# Notebook: a two-helix minibinder against acylphosphatase

Target, acylphosphatase from Spirochaetota (possibly one domain of it): MLAKSYIVTGRVQGVGFRWFVLGRARSLDITGWVRNLPDGSVEVRAEGSEAALESLESLLEKGPAGSMVRDVQSRPSSASERYHDFDITY

Starting binder, 80 residues: MSKLDKIQLAILKAMKDFLTYVFLKLPVFTNEEKEKAYDKTKINFDKFKENPSSKEGKKYFKEAVKNFEENLKFIIKKLQ

Acylphosphatases are small enzymes that hydrolyze acyl phosphates. The site combines one face of a target helix (R18, W19, L22, G23, R26) with two loops, G14 to G16 and the chain-end stretch from D85 to Y90. It offers a large aromatic surface at W19, positive charge at R18 and R26, and negative charge at D85 and D87.

The starting binder meets it with two helices. On helix 1, F23 and L24 lie against target W19, L24 also reaches G23, and K16 forms a salt bridge with D87. On helix 2, E35 pairs with R18, K34 covers W19, and N31 sits on G16. Y38 touches W19 and I88 and hydrogen-bonds to D87, D39 hydrogen-bonds to Y90, and K42 lies along D87 and Y90.

Nothing here has been measured in a lab: the structures are modelled, and each effect is called from how a structure prediction model scores the interface. Each step changes the incumbent, the best design so far.

## Step 1: L24→Q

The mutation swaps a greasy side chain on binder helix 1 for a polar one of similar length. In the incumbent, here the starting design, L24 rests on target W19 and G23.

L24→Q is predicted to be damaging, and the incumbent stays. The model no longer settles on one placement of the binder, so no new contacts can be read. A likely reason is that a polar amide is a poor partner for the nonpolar surface of W19.

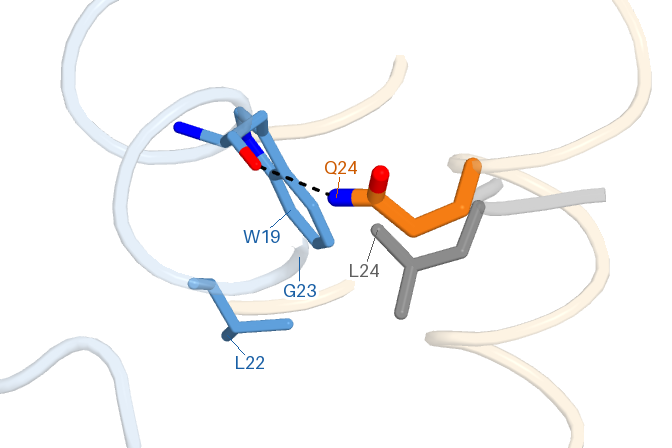
Close-up of L24→Q with target residues W19, L22 and G23; the old side chain is gray, the new one orange and the target blue. Each close-up shows one of several predicted models, with close polar atoms joined by dashes; only those that persist from model to model count as bonds in the text.

## Step 2: F29→D

F29 sits in the loop between the binder's helices and has no steady contact with the target. The mutation replaces a large aromatic ring with a small, charged acid.

The variant is a poorer predicted binder, so the starting design remains the incumbent. Again the model finds no placement it is sure of. With no target contact to lose, the interface does not explain the result.

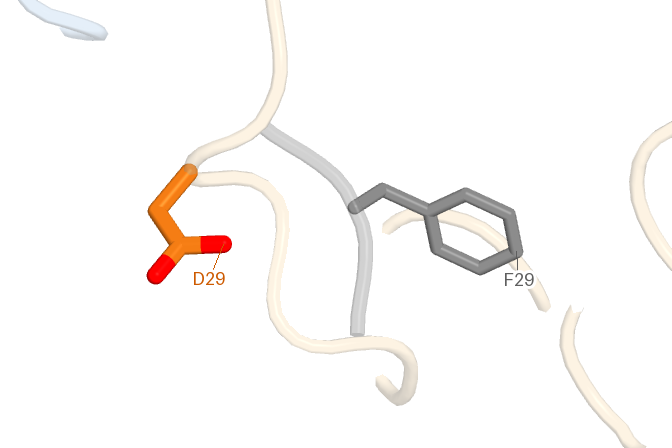
F29→D, with the variant laid onto the earlier design's pose; no target residue is close enough to be drawn.

## Step 3: D39→T

On helix 2, D39 packs against target Y90 and hydrogen-bonds to it. The mutation removes a negative charge and leaves a small side chain that can still hydrogen-bond.

Predicted binding is far stronger, and D39→T becomes the incumbent. T39 keeps both the packing and the hydrogen bond to Y90, while T20 on helix 1 now touches W19 and hydrogen-bonds to R26. Since the contacts at position 39 are unchanged, the gain may come from taking an acid away from the neighborhood of target D87.

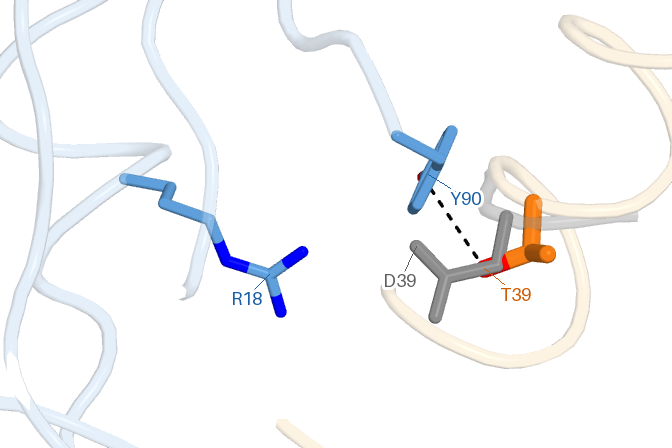
Close-up of D39→T with target residues R18 and Y90.

## Step 4: F29→D

The loop mutation returns, now in the binder that carries T39. F29 still has no steady contact with the target.

This time it is computed to be strongly unfavorable, and the incumbent is kept. D29 touches nothing on the target either. Elsewhere, T20 loses W19 and R26, K42 loses its packing on Y90, and E35 gains packing on R18 and W19. These shifts accompany the drop, but the contacts do not show how a distant loop residue causes them.

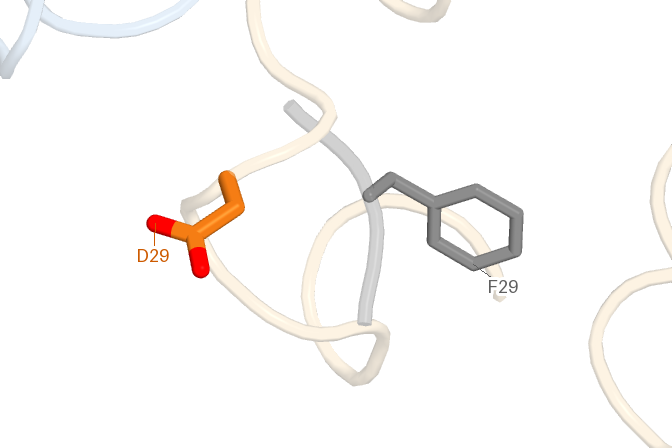
F29→D, with the old binder laid onto the new pose; no target residue is close enough to be drawn.

## Step 5: K16→N

K16, on helix 1, forms a salt bridge with target D87, although it also lies near the like-charged R26. Asparagine is shorter and neutral.

The variant is expected to be a much weaker binder, and T39 alone carries forward. N16 hardly reaches D87. T20 loses both its contacts and Y38 its hydrogen bond to D87, while I43 picks up packing on Y90. The loss of a positive charge facing an acid is the probable cause.

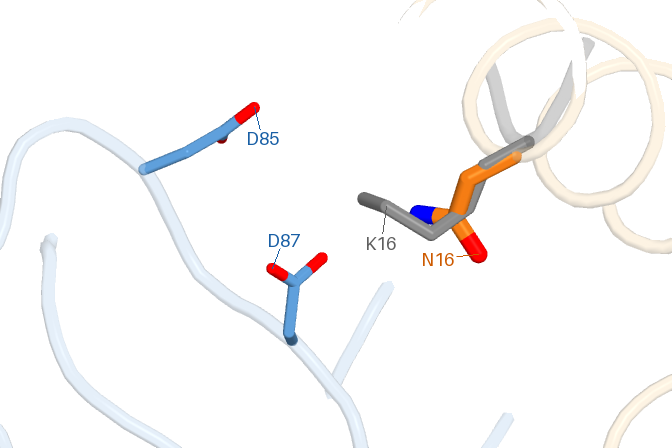
Close-up of K16→N with target residues D85 and D87.

## Step 6: T20→I

T20 on helix 1 packs on target W19 and hydrogen-bonds to R26. Isoleucine gives up the hydroxyl for a larger, fully greasy side chain.

T20→I is predicted to be advantageous, and the incumbent now carries both T39 and I20. I20 packs on W19, L22 and R26, and nearby D17 forms a salt bridge with R26. The extra nonpolar surface probably outweighs the lost hydrogen bond.

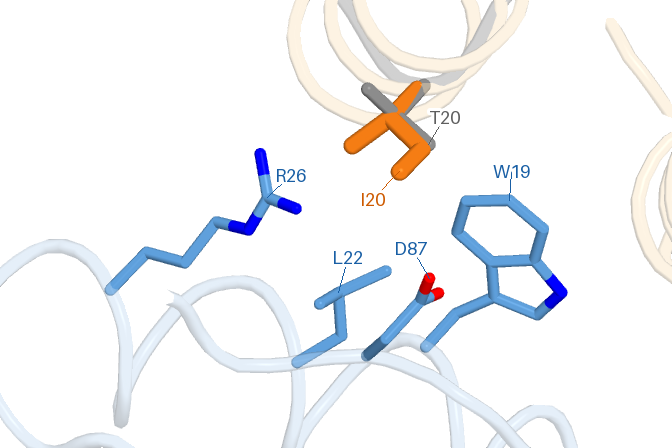
Close-up of T20→I with target residues W19, L22, R26 and D87.

## Step 7: E35→N

E35, on helix 2, holds a salt bridge with target R18. Asparagine is shorter and uncharged.

The mutation is predicted to be tolerated, with about the same result as the incumbent, which stays in place. N35 hydrogen-bonds to W19 instead. I20 and L24 lose their packing on W19, Y38 trades its hydrogen bond to D87 for one to the backbone of I88, and K42 gains T89. Gains and losses may roughly cancel.

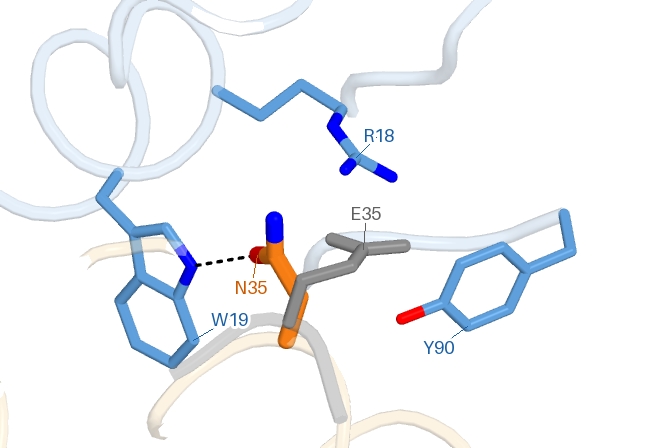
Close-up of E35→N with target residues R18, W19 and Y90.

## Step 8: T39→D

This mutation puts the original acid back at position 39, now alongside I20. T39 packs on target Y90 and hydrogen-bonds to it.

Predicted binding is weaker, so T39 is retained. D39 still packs on Y90 but lacks the hydrogen bond. As D39 did make that bond in the starting design, its loss cannot be the whole story; an unfavorable negative charge close to D87 fits both comparisons.

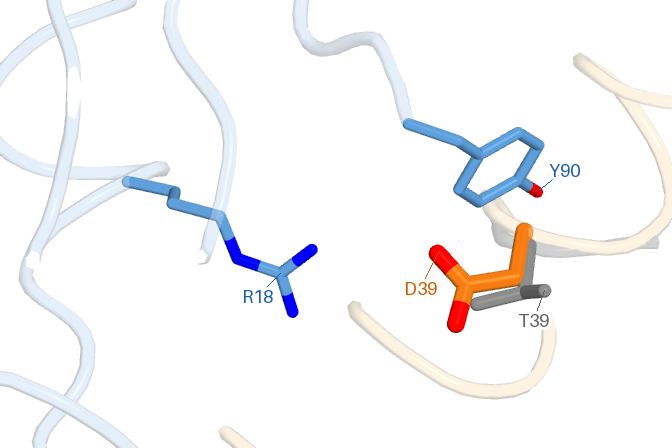
Close-up of T39→D with target residues R18 and Y90.

## Step 9: L24→W

L24 still packs on target W19 and G23. Tryptophan stays nonpolar but is far bulkier.

The variant is a far poorer predicted binder, and L24 stays. W24 lies on G23 and S27, losing W19, and I20 loses W19 as well. The likely trouble is size: the larger ring seems not to fit where leucine does.

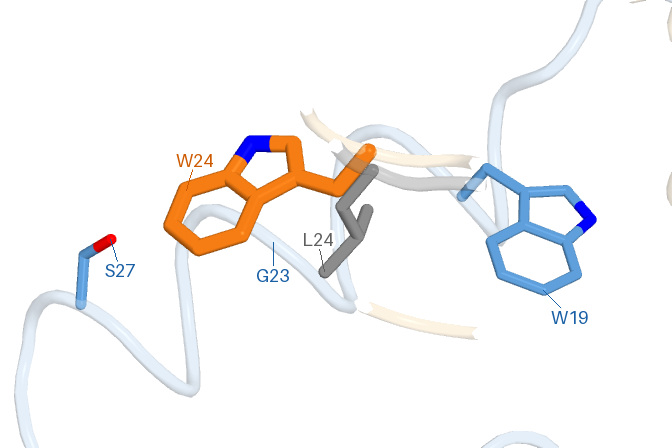
Close-up of L24→W with target residues W19, G23 and S27.

## Step 10: F29→D

The same loop mutation is now tried with both T39 and I20 present. F29 remains without a steady target contact.

It is again predicted to be highly damaging, and it is set aside. D29 makes no steady contact, and I20 loses its packing on W19. A role for F29 in holding the binder's own shape is possible, but the target contacts cannot confirm it.

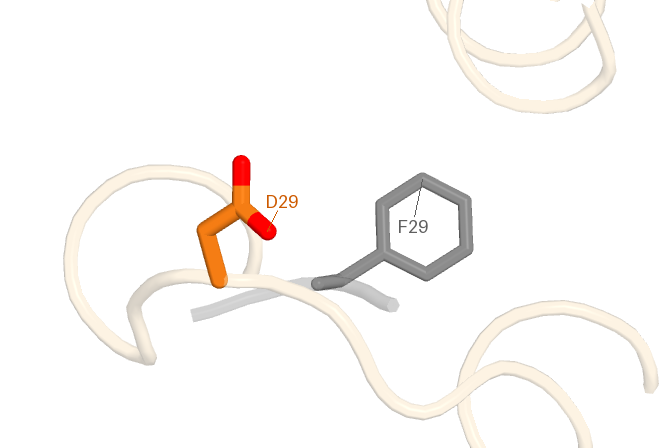
F29→D, with the old binder laid onto the new pose; no target residue is close enough to be drawn.

## Step 11: I20→L

I20 packs on target W19, L22 and R26. Leucine is equally greasy and the same size, but branches at a different point.

The change is computed to be unfavorable, and I20 remains. L20 touches only W19. L24 gains L22, while D17 loses its salt bridge with R26 and moves away from like-charged D85. Side-chain shape, rather than greasiness, seems to matter here.

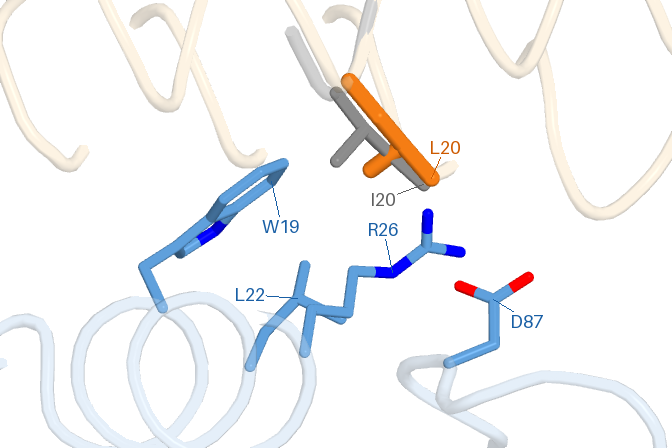
Close-up of I20→L with target residues W19, L22, R26 and D87.

## Step 12: E35→Q

E35 and its salt bridge with target R18 are tested again. Glutamine keeps nearly the same shape without the charge.

The variant is expected to be a weaker binder, leaving the incumbent unchanged. Q35 packs on R18 and hydrogen-bonds to W19, and Y38 gains a hydrogen bond to the backbone of I88. Losing the charge is an incomplete explanation, because N35 loses it too and is tolerated.

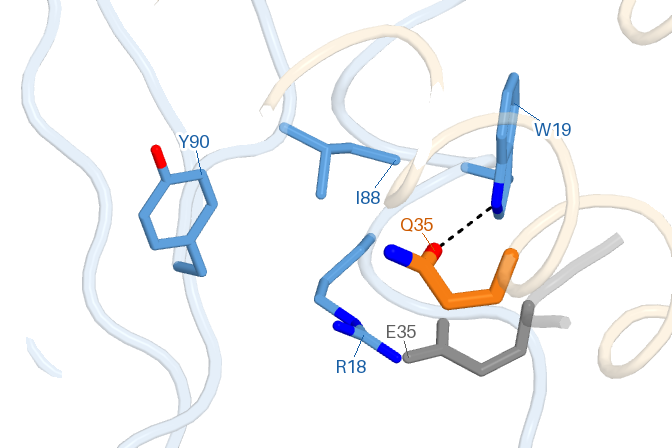
Close-up of E35→Q with target residues R18, W19, I88 and Y90.

## Step 13: I20→Y

Here I20, which packs on target W19, L22 and R26, gives way to a larger aromatic side chain with a hydroxyl.

Predicted binding is weaker, and I20 holds its place. Y20 touches the same three residues, but the whole pose shifts. E35 now packs on G16 and hydrogen-bonds to the backbone of F17, and N31 reaches W19, while salt bridges from K13 to D85 and from D17 to R26 disappear. Extra bulk probably pushes the helix out of its better position.

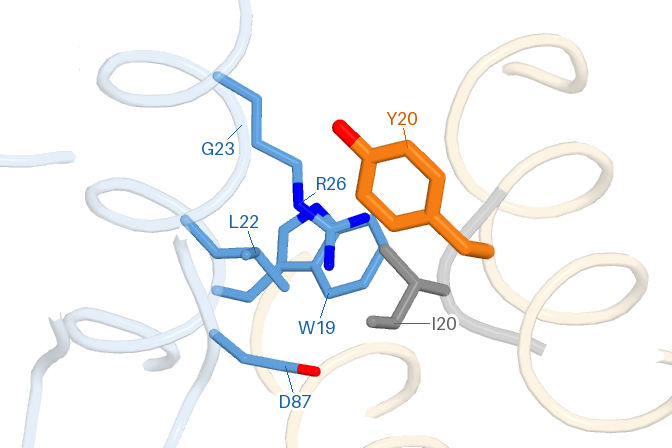
Close-up of I20→Y with target residues W19, L22, G23, R26 and D87.

## Step 14: Y38→E

Y38, on helix 2, packs on target W19 and I88 and hydrogen-bonds to D87. Glutamate replaces the ring with a negative charge.

The mutation is predicted to be severely damaging, so the incumbent stands. The binder has no reliable modelled placement. Losing aromatic surface while setting an acid near D87 is a plausible cause.

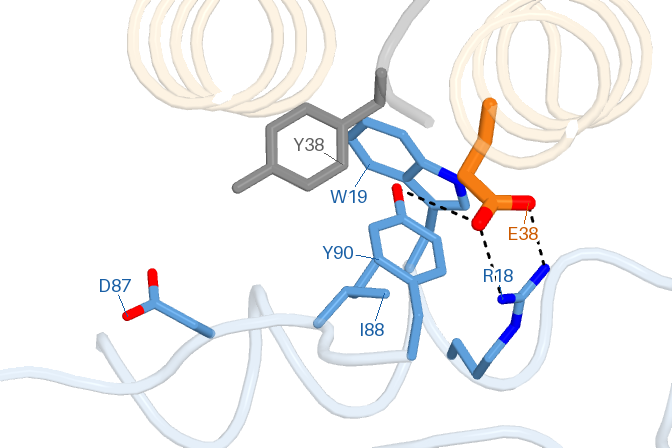
Close-up of Y38→E with target residues R18, W19, D87, I88 and Y90.

## Step 15: K42→L

K42 lies along target D87 and Y90 from helix 2. Leucine is greasy, shorter and uncharged.

This is a much poorer predicted binder, and K42 is kept. Once more the model commits to no placement. The site probably misses a positive charge beside D87.

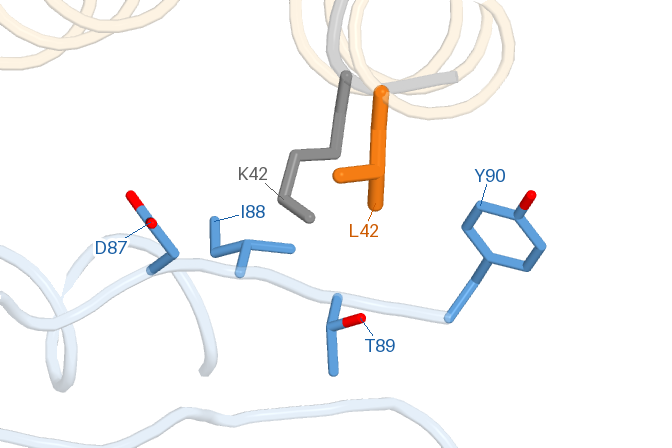
Close-up of K42→L with target residues D87, I88, T89 and Y90.

## Step 16: K34→H

K34, also on helix 2, packs on target W19. Histidine exchanges its long, flexible chain for a shorter ring.

K34→H is computed to be unfavorable, and the incumbent is unchanged. H34 still packs on W19, so the listed contacts do not explain the loss.

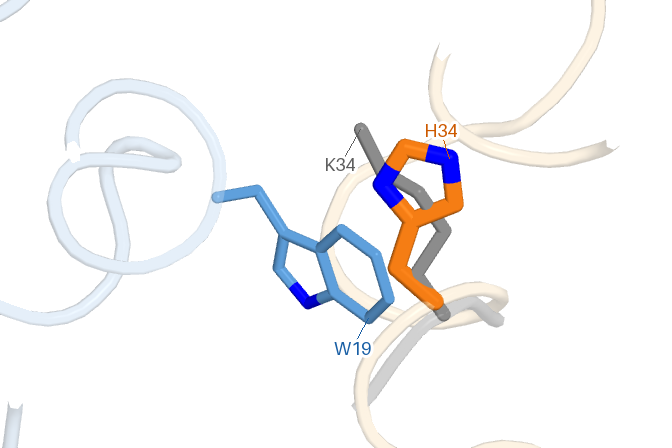
Close-up of K34→H with target residue W19.

## Step 17: L24→E

L24 is tested once more at its place against target W19 and G23, this time with an acid.

Predicted binding is far weaker, and L24 stays. E24 has only a marginal contact with G23, and I20 also loses W19. A charged side chain is likely a poor match for this nonpolar patch.

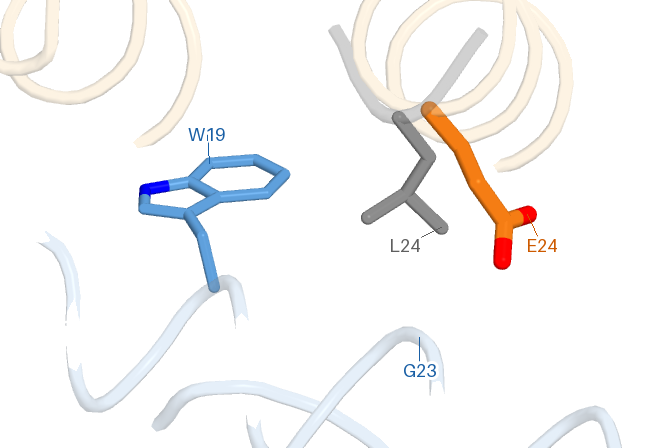
Close-up of L24→E with target residues W19 and G23.

## The final design

The best design carries two mutations, D39→T and T20→I. It is predicted to be a far stronger binder than the starting design, with a confidently modelled interface.

Final binder: MSKLDKIQLAILKAMKDFLIYVFLKLPVFTNEEKEKAYTKTKINFDKFKENPSSKEGKKYFKEAVKNFEENLKFIIKKLQ

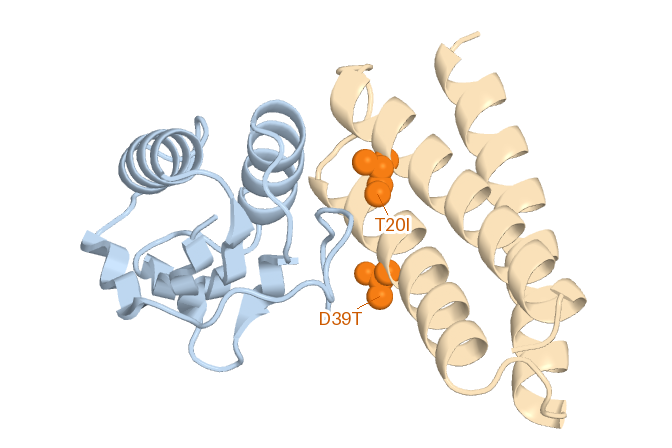
The whole final complex, with the target pale blue, the binder pale orange, and the side chains that differ from the start as orange spheres.

## What this target wants from a binder

The predictions favor a nonpolar helix 1 surface against target W19. Position 24 wants leucine: glutamine, glutamate and tryptophan all do worse, so both polarity and excess bulk are best avoided. Position 20 wants isoleucine, which beats threonine, leucine and tyrosine. F23 also packs on W19, but is never varied.

Around D87, the predictions favor lysine at 16 and 42 and tyrosine at 38, though each rests on a single substitution. New acids are a risk here. At position 39, next to Y90, threonine beats aspartate in both comparisons.

Other positions teach less. E35 pairs with R18, yet asparagine is tolerated and glutamine is not, so the need for charge is unsettled. K34 is preferred over histidine for reasons the contacts do not show. F29 is worth keeping: aspartate does worse in all three backgrounds, even though the loop has no steady contact with the target.